Target, glutaredoxin from Porcincola intestinalis: MKQVKAFILSGCPYCKKARLAYNELCENNASYREVPVDWILEDQQPDIADQYDYYYTPTMYVDEQKVYESHPGQTYEEIRDEVEKVLKAALA

Starting design, a 90-residue minibinder: DEEEFKRILRKVALEALEFLRRLKERDDDDDEEDEEEYERISKRFMRFALNYIDVVLGNKGGITVEEFKKMVSDPEGFEEVLKKILELLQ

This is the structural model for those sequences.
């Protein structure tokens, strides 16, 4: 089972939506809860974030492969679909 | 929280300005370690600034990652951006 690293920023509403989507997905599918997810606050861990090639948060890697990077204007549903792709990739 | 966002961005911008100040004080202006540090510091600033602009200022002023990279690619341009951001954060 692969590990997810999710880079987030304090105060970012897209990051809050991604966390809510993750919780919803895990409530609806117990297999998703088994995926280890490391939520990394780039504002608290900038040296870790500097090692990865991204600009927008949230950004999610599965075993060092970027699967999802946010962009301006995403809806909750779009964010949820991307988070689900990340969880599916980790289970693959 | 917008205030935490502002605090973090202000800290990063001030660190970048201090880096640029140290860079100007050196006699040697072409150093590979300085280029690597410049890339790291400018990228870190861009990460925080792009998210702040998106979240607080909205999508309508729309700067792309590539446009922002160009703006901060040289020290004088980077300094101007940093000063503008710090003014906005007051």
């Amino acid at each position: 089972m692969k590990q997810v690293k999710a880079f987030i920023l304090s105060g970012c509403p897209y990051c809050k939506k991604a966390r809510l989507a993750y919780n919803e997905l895990c409530e609806n599918n117990a297999s998703y809860r088994e995926v280890p997810v490391d939520w990394i606050l780039e504002d608290q861990q900038p040296d870790i974030a500097d090692q990865y090639d991204y600009y927008y948060t949230p950004t999610m890697y599965v075993d060092e492969q970027k699967v999802y990077e946010s962009h301006p204007g995403q809806t909750y549903e779009e964010i949820r679909d991307e988070v689900e792709k990340v969880l599916k990739a980790a289970l693959a | 929280d917008e205030e935490e966002f502002k605090r973090i961005l202000r800290k990063v911008a001030l660190e970048a300005l201090e880096f640029l100040r140290r860079l100007k004080e050196r006699d040697d202006d072409d150093d590979e370690e300085d280029e690597e540090e410049y890339e790291r510091i400018s990228k870190r600033f861009m990460r925080f600034a792009l998210n702040y602009i998106d979240v607080v200022l909205g999508n309508k002023g729309g700067i792309t990652v590539e446009e922002f990279k160009k703006m901060v690619s040289d020290p004088e341009g980077f300094e101007e951006v940093l000063k503008k951001i710090l003014e906005l954060l007051q």

The site on the target included an acidic patch (Glu42, Asp43, Asp47 and Asp50), a tyrosine-rich loop (Tyr52 to Thr57), the stretch from Leu9 to Tyr14, and a loop around Pro72. The binder laid its second helix across this surface, flanked by its first and third. All structures and binding changes described here were computed predictions, and none was measured. Each variant carried one substitution in the binder and was compared with the current lead, the best design up to that point.

## Variant 1: K11R

Judged against the starting design, the K11R variant's predicted hold on the target was neither firmer nor looser. Lys11, in the binder's first helix, had no steady contact, and arginine only grazed the target's Asp43. Exchanging one positive side chain for another at the margin apparently mattered little, and lysine stayed.

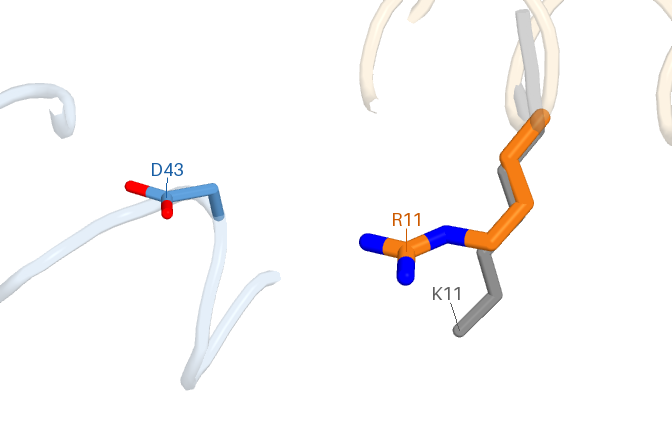
K11R beside the target's Asp43, with the old side chain in gray, the new one in orange and the target in blue. Dashes in these pictures mark polar contacts in a single prediction; the discussion ignores those that don't recur across predictions.

## Variant 2: L50Y

It seemed that L50Y left predicted affinity lower. Leu50, in the second helix, lay against the target's Tyr55 and Tyr56, whereas tyrosine reached only Tyr56. The binder's Asn51 also lost its hydrogen bond to the backbone of target Tyr55. The larger ring probably fitted poorly, despite new contacts elsewhere, and was dropped.

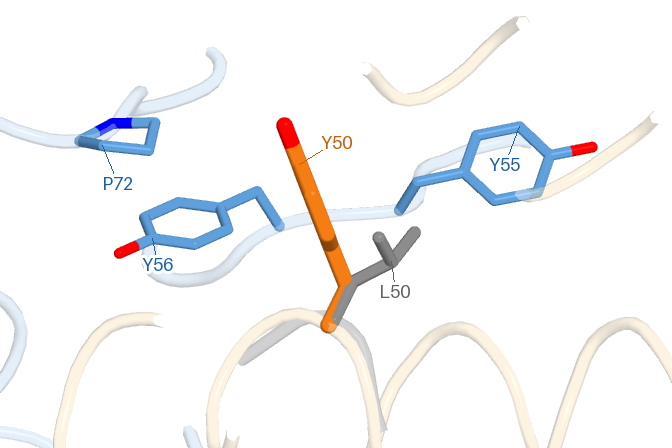
L50Y with the target's Tyr55, Tyr56 and Pro72.

## Variant 3: K43H

The computed change in binding for K43H was an increase. Lys43, in the second helix, had formed a salt bridge with the target's Asp53 and a hydrogen bond to its Tyr52 backbone. Histidine instead bonded to the backbone of target Tyr54, while still resting on Tyr55. A compact polar ring may have suited this loop better than a flexible charged chain. This variant became the current lead.

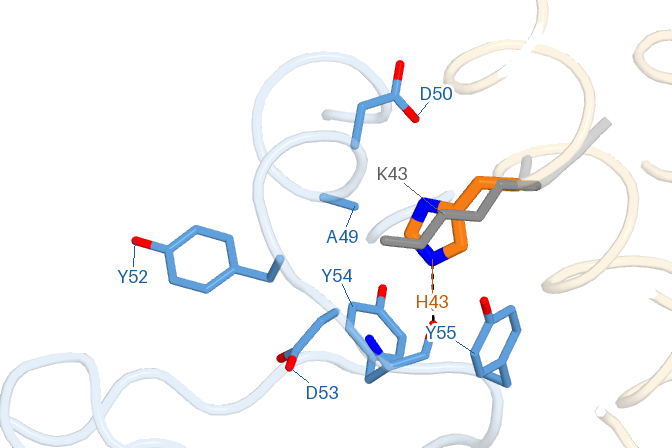
K43H with the target's Tyr52, Asp53, Tyr54 and Tyr55.

## Variant 4: R47G

The model rated R47G strongly detrimental. Arg47, midway along the second helix, bridged the target's Glu42 and Asp50 and leaned on its Ala49 and Tyr54. Glycine merely brushed target Tyr55, and the binder's Arg44 lost its salt bridge to target Asp47. Losing both charge pairing and packing probably explained the drop, and arginine remained.

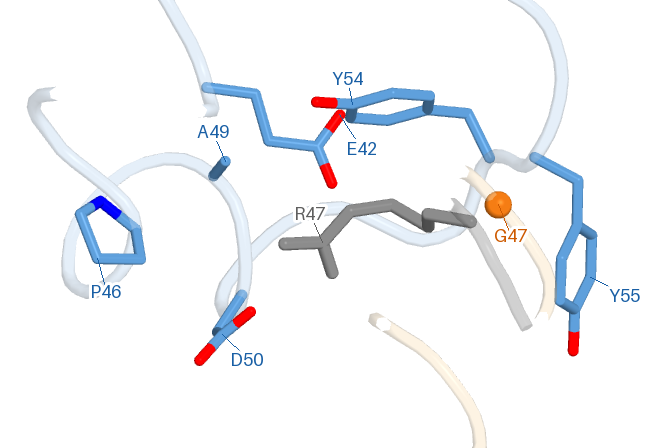
R47G with the target's Glu42, Ala49, Asp50, Tyr54 and Tyr55.

## Variant 5: R44T

According to the model, binding after R44T moved sharply downward. Arg44, a helical turn from Arg47, lay on the target's Pro46 and paired with its Asp47 and Asp50. Threonine offered only a hydrogen bond to Asp50. A short, neutral side chain seemed unable to serve this acidic patch, and the lead was unchanged.

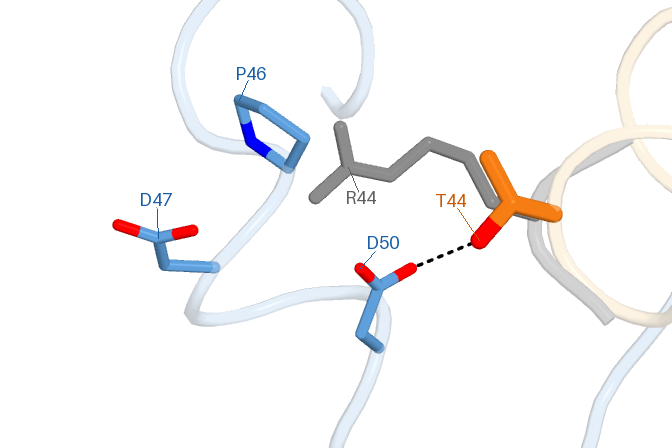
R44T with the target's Pro46, Asp47 and Asp50.

## Variant 6: L50N

Against the current lead, the L50N variant's predicted grip was far looser. Asparagine still touched the target's Tyr56, but replaced leucine's packing on target Tyr55 with a hydrogen bond to its backbone, a bond that the binder's Asn51 lost. The polar amide was probably a poor partner for the aromatic rings, and leucine was kept.

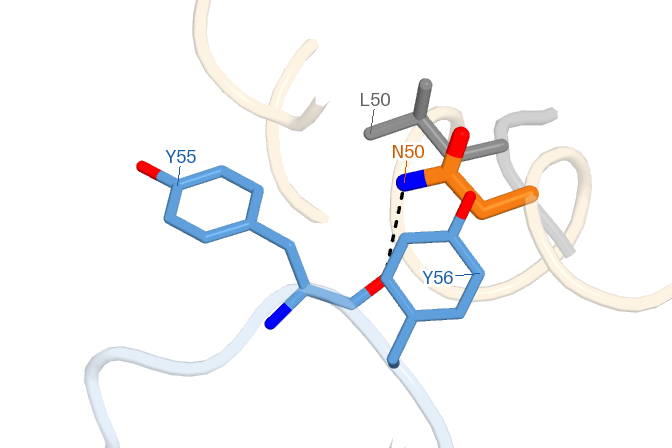
L50N with the target's Tyr55 and Tyr56.

## Variant 7: F48H

F48H appeared to leave predicted affinity where it was. Phe48, in the second helix, touched the target's Leu9, Glu42 and Asp43; histidine retained only Asp43. New contacts from the binder's Arg47 to target Glu42, and from its Asp54 to target Tyr56, may have compensated. The substitution was not adopted.

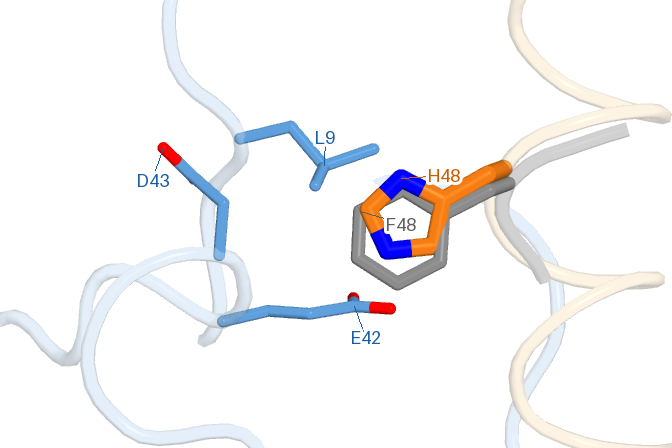
F48H with the target's Leu9, Glu42 and Asp43.

## Variant 8: R44H

For R44H, the computed change in binding was a large decrease. Histidine scarcely reached the target's Pro46 and Asp50, and arginine's salt bridges disappeared. Like threonine, it is shorter than arginine and largely uncharged at neutral pH, suggesting that the position needed reach and positive charge. Arg44 stayed.

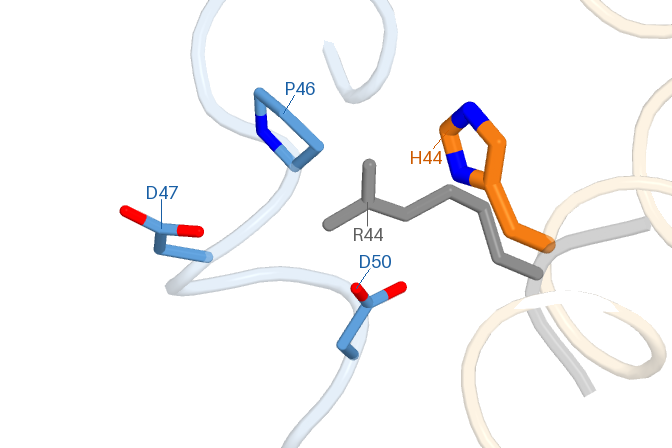
R44H with the target's Pro46, Asp47 and Asp50.

## Variant 9: F5M

The predicted verdict on F5M was beneficial. Phe5, in the first helix, sat against the target's Leu9, Gly11 and Cys12, and methionine kept Gly11 and Cys12. The contacts did not explain the gain, although a flexible nonpolar chain may have followed this loop more easily than a rigid ring. Met5 joined His43 in the current lead.

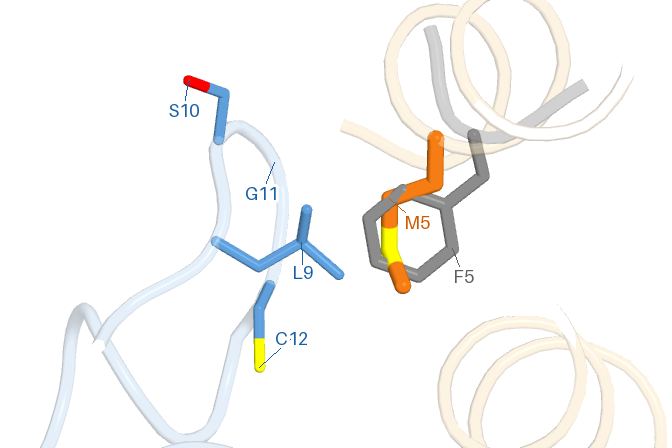
F5M with the target's Leu9, Ser10, Gly11 and Cys12.

## Variant 10: L50A

Modelled binding after L50A moved steeply downward. Alanine stayed in contact with the target's Tyr56 but no longer met its Tyr55. Since alanine is nonpolar and favors helices, the likeliest cause was too little bulk to fill the space beside the tyrosines. The variant was set aside.

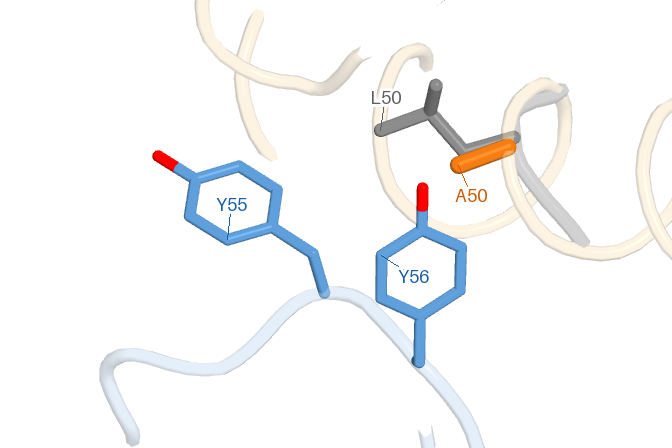
L50A with the target's Tyr55 and Tyr56.

## Variant 11: L50Q

Compared with the current lead, the L50Q variant's predicted hold was much looser. Glutamine packed against the target's Tyr56 and hydrogen-bonded to it, but lost target Tyr55. As with asparagine, a new polar bond did not appear to repay the loss of leucine's hydrophobic fit, so Leu50 remained.

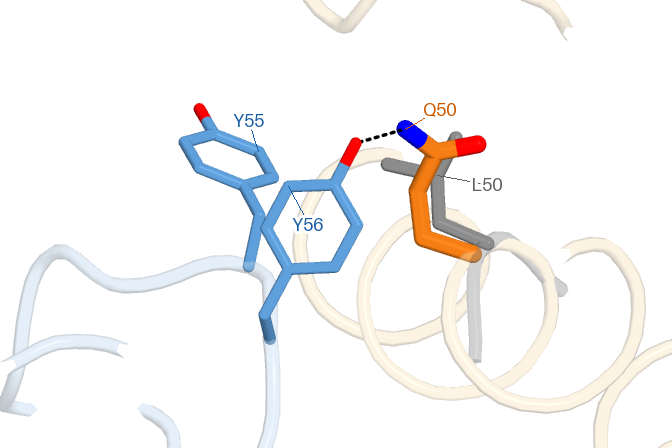
L50Q with the target's Tyr55 and Tyr56.

## Variant 12: V65L

V65L seemed to leave computed affinity lower. Val65, in the third helix, rested on the target's Tyr55, and leucine did the same, so the contacts gave no explanation. The longer side chain may have been harder to accommodate. Valine was retained.

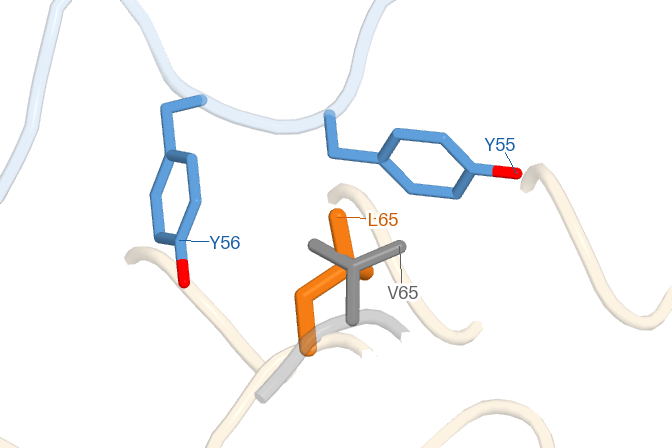
V65L with the target's Tyr55 and Tyr56.

## Variant 13: R47Q

The predicted effect of R47Q on binding was a large decrease. Glutamine stayed against the target's Tyr54 and Tyr55 and added a hydrogen bond to the Tyr54 backbone. However, it lost target Ala49 and could form no salt bridge with Glu42 or Asp50. This pointed to charge as a major part of arginine's contribution, and the lead stood.

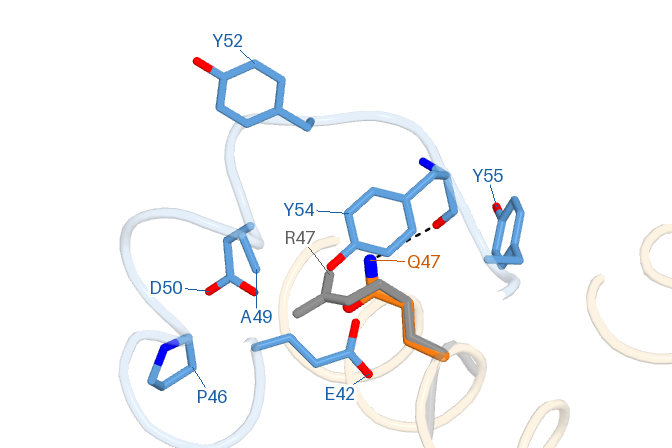
R47Q with the target's Glu42, Ala49, Asp50, Tyr54 and Tyr55.

## Variant 14: D54M

The model judged D54M beneficial. Asp54, late in the second helix, had touched only the target's Pro72. Methionine extended to its Tyr14, Tyr56 and His71 as well, and the binder's Val55 also met target Tyr14. A long nonpolar chain plausibly suited this ring-lined surface better than a short carboxylate, which is costly to bury. This variant became the current lead.

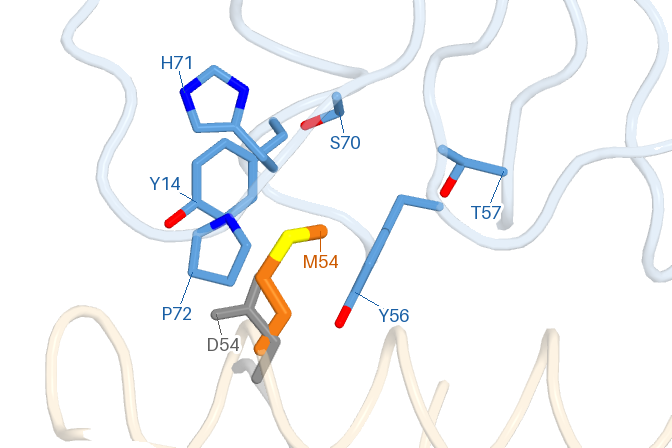
D54M with the target's Tyr14, Tyr56, His71 and Pro72.

## Variant 15: N59E

In the prediction, binding after N59E moved neither up nor down. Asn59, in the loop after the second helix, only skimmed the target's Pro72 and Gly73. Glutamate lay more fully against them but formed no salt bridge. Closer contact at this edge seemed to add little, and asparagine stayed.

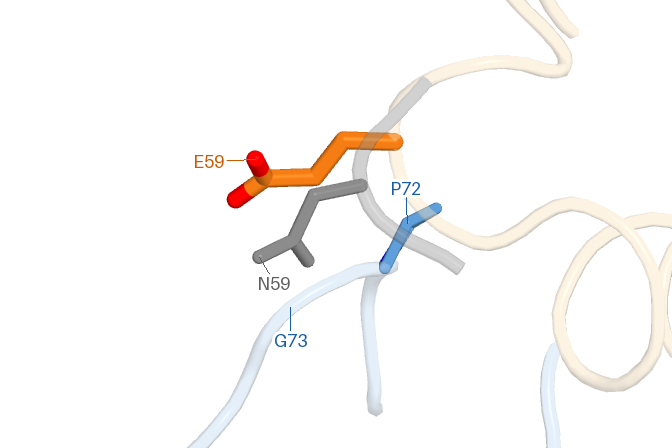
N59E with the target's Pro72 and Gly73.

## Variant 16: L50A

Judged against the current lead, now carrying Met54, the L50A variant's predicted hold was looser. Alanine again kept the target's Tyr56 and lost its Tyr55. The penalty was milder than before, perhaps because Met54 also supported target Tyr56, but leucine was still preferred.

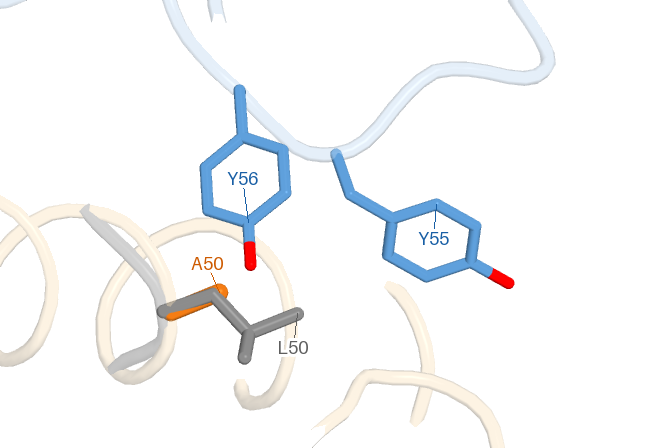
L50A with the target's Tyr55 and Tyr56.

## Variant 17: R47L

It appeared that R47L left predicted affinity far lower. Leucine packed against the target's Leu9, Glu42, Tyr54 and Tyr55, but arginine's salt bridges were gone. The binder's Arg44 also lost target Pro46, Asp47 and Asp50. The arginines may have acted as a unit that nonpolar packing could not replace, and Arg47 was kept.

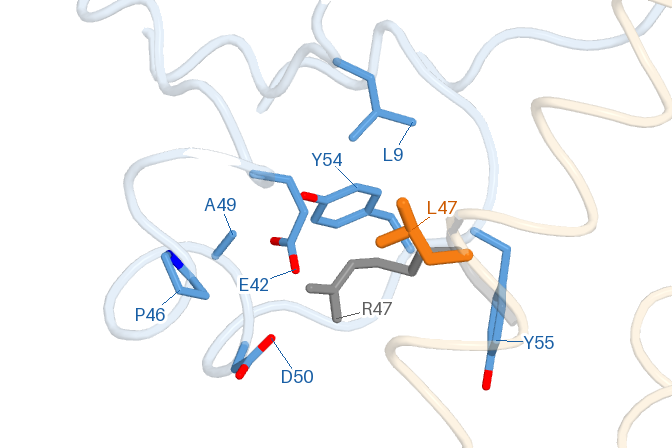
R47L with the target's Leu9, Glu42, Asp50, Tyr54 and Tyr55.

## Variant 18: V65R

The computed change in binding for V65R was a decrease. Arginine kept valine's contact with the target's Tyr55 and gained a salt bridge to its Glu69, but the binder's Lys69 came away from that tyrosine. Together with V65L, this suggested that longer side chains fitted less well here, even with a charge partner. Valine stayed.

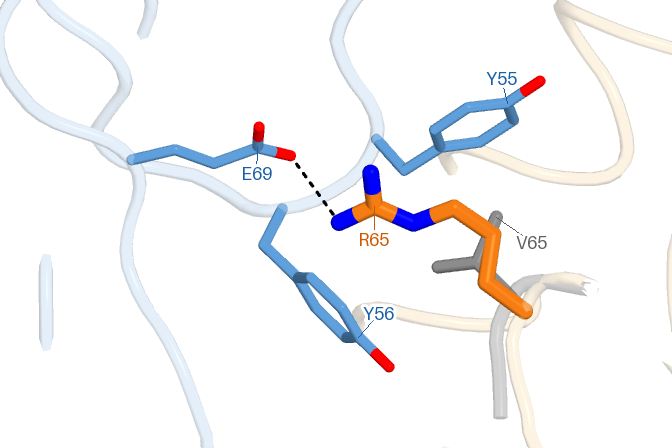
V65R with the target's Tyr55, Tyr56 and Glu69.

## The final design

The best design overall was variant 14, carrying F5M+K43H+D54M. Its interface was predicted with confidence, and its computed binding was far better than that of the starting design.

Final sequence: DEEEMKRILRKVALEALEFLRRLKERDDDDDEEDEEEYERISHRFMRFALNYIMVVLGNKGGITVEEFKKMVSDPEGFEEVLKKILELLQ

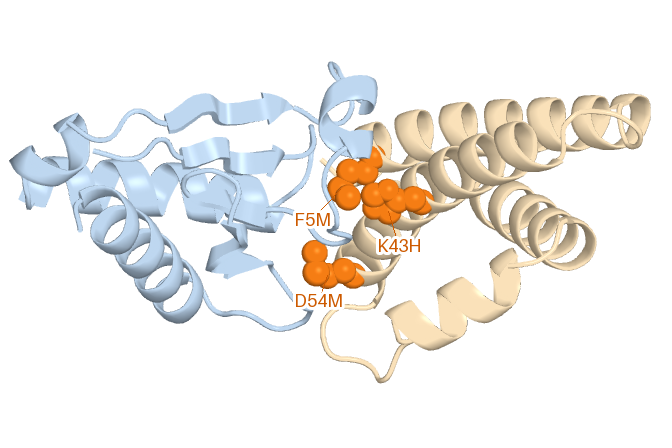
The final complex, with the target in pale blue, the binder in pale orange and the side chains that differ from the start as orange spheres.

## What the target wanted from a binder

At the acidic patch, the predictions favored long, positive side chains: binder Arg44 against target Asp47 and Asp50, and binder Arg47 against target Glu42 and Asp50. Every replacement tried at either position carried a large predicted cost.

At the tyrosine loop, they favored a closely matched hydrophobic fit. Binder Leu50 spanned target Tyr55 and Tyr56, and smaller, polar or aromatic replacements all fared worse. Compact valine was preferred at binder position 65, and histidine over lysine at 43. The binder's Asn51 hydrogen-bonded to target Tyr55 and Thr57, although it was never itself varied.

On the flanks, the predictions favored methionine, both at binder position 54, among target Tyr14, Tyr56, His71 and Pro72, and at position 5, against target Gly11 and Cys12. Binder positions 11, 48 and 59 were indifferent to the single substitution tried at each.

The changes to avoid were neutralizing either arginine, disturbing the fit of Leu50 and lengthening Val65. A new hydrogen bond or salt bridge was no assurance of better predicted binding when it came at the expense of existing packing or charge pairing.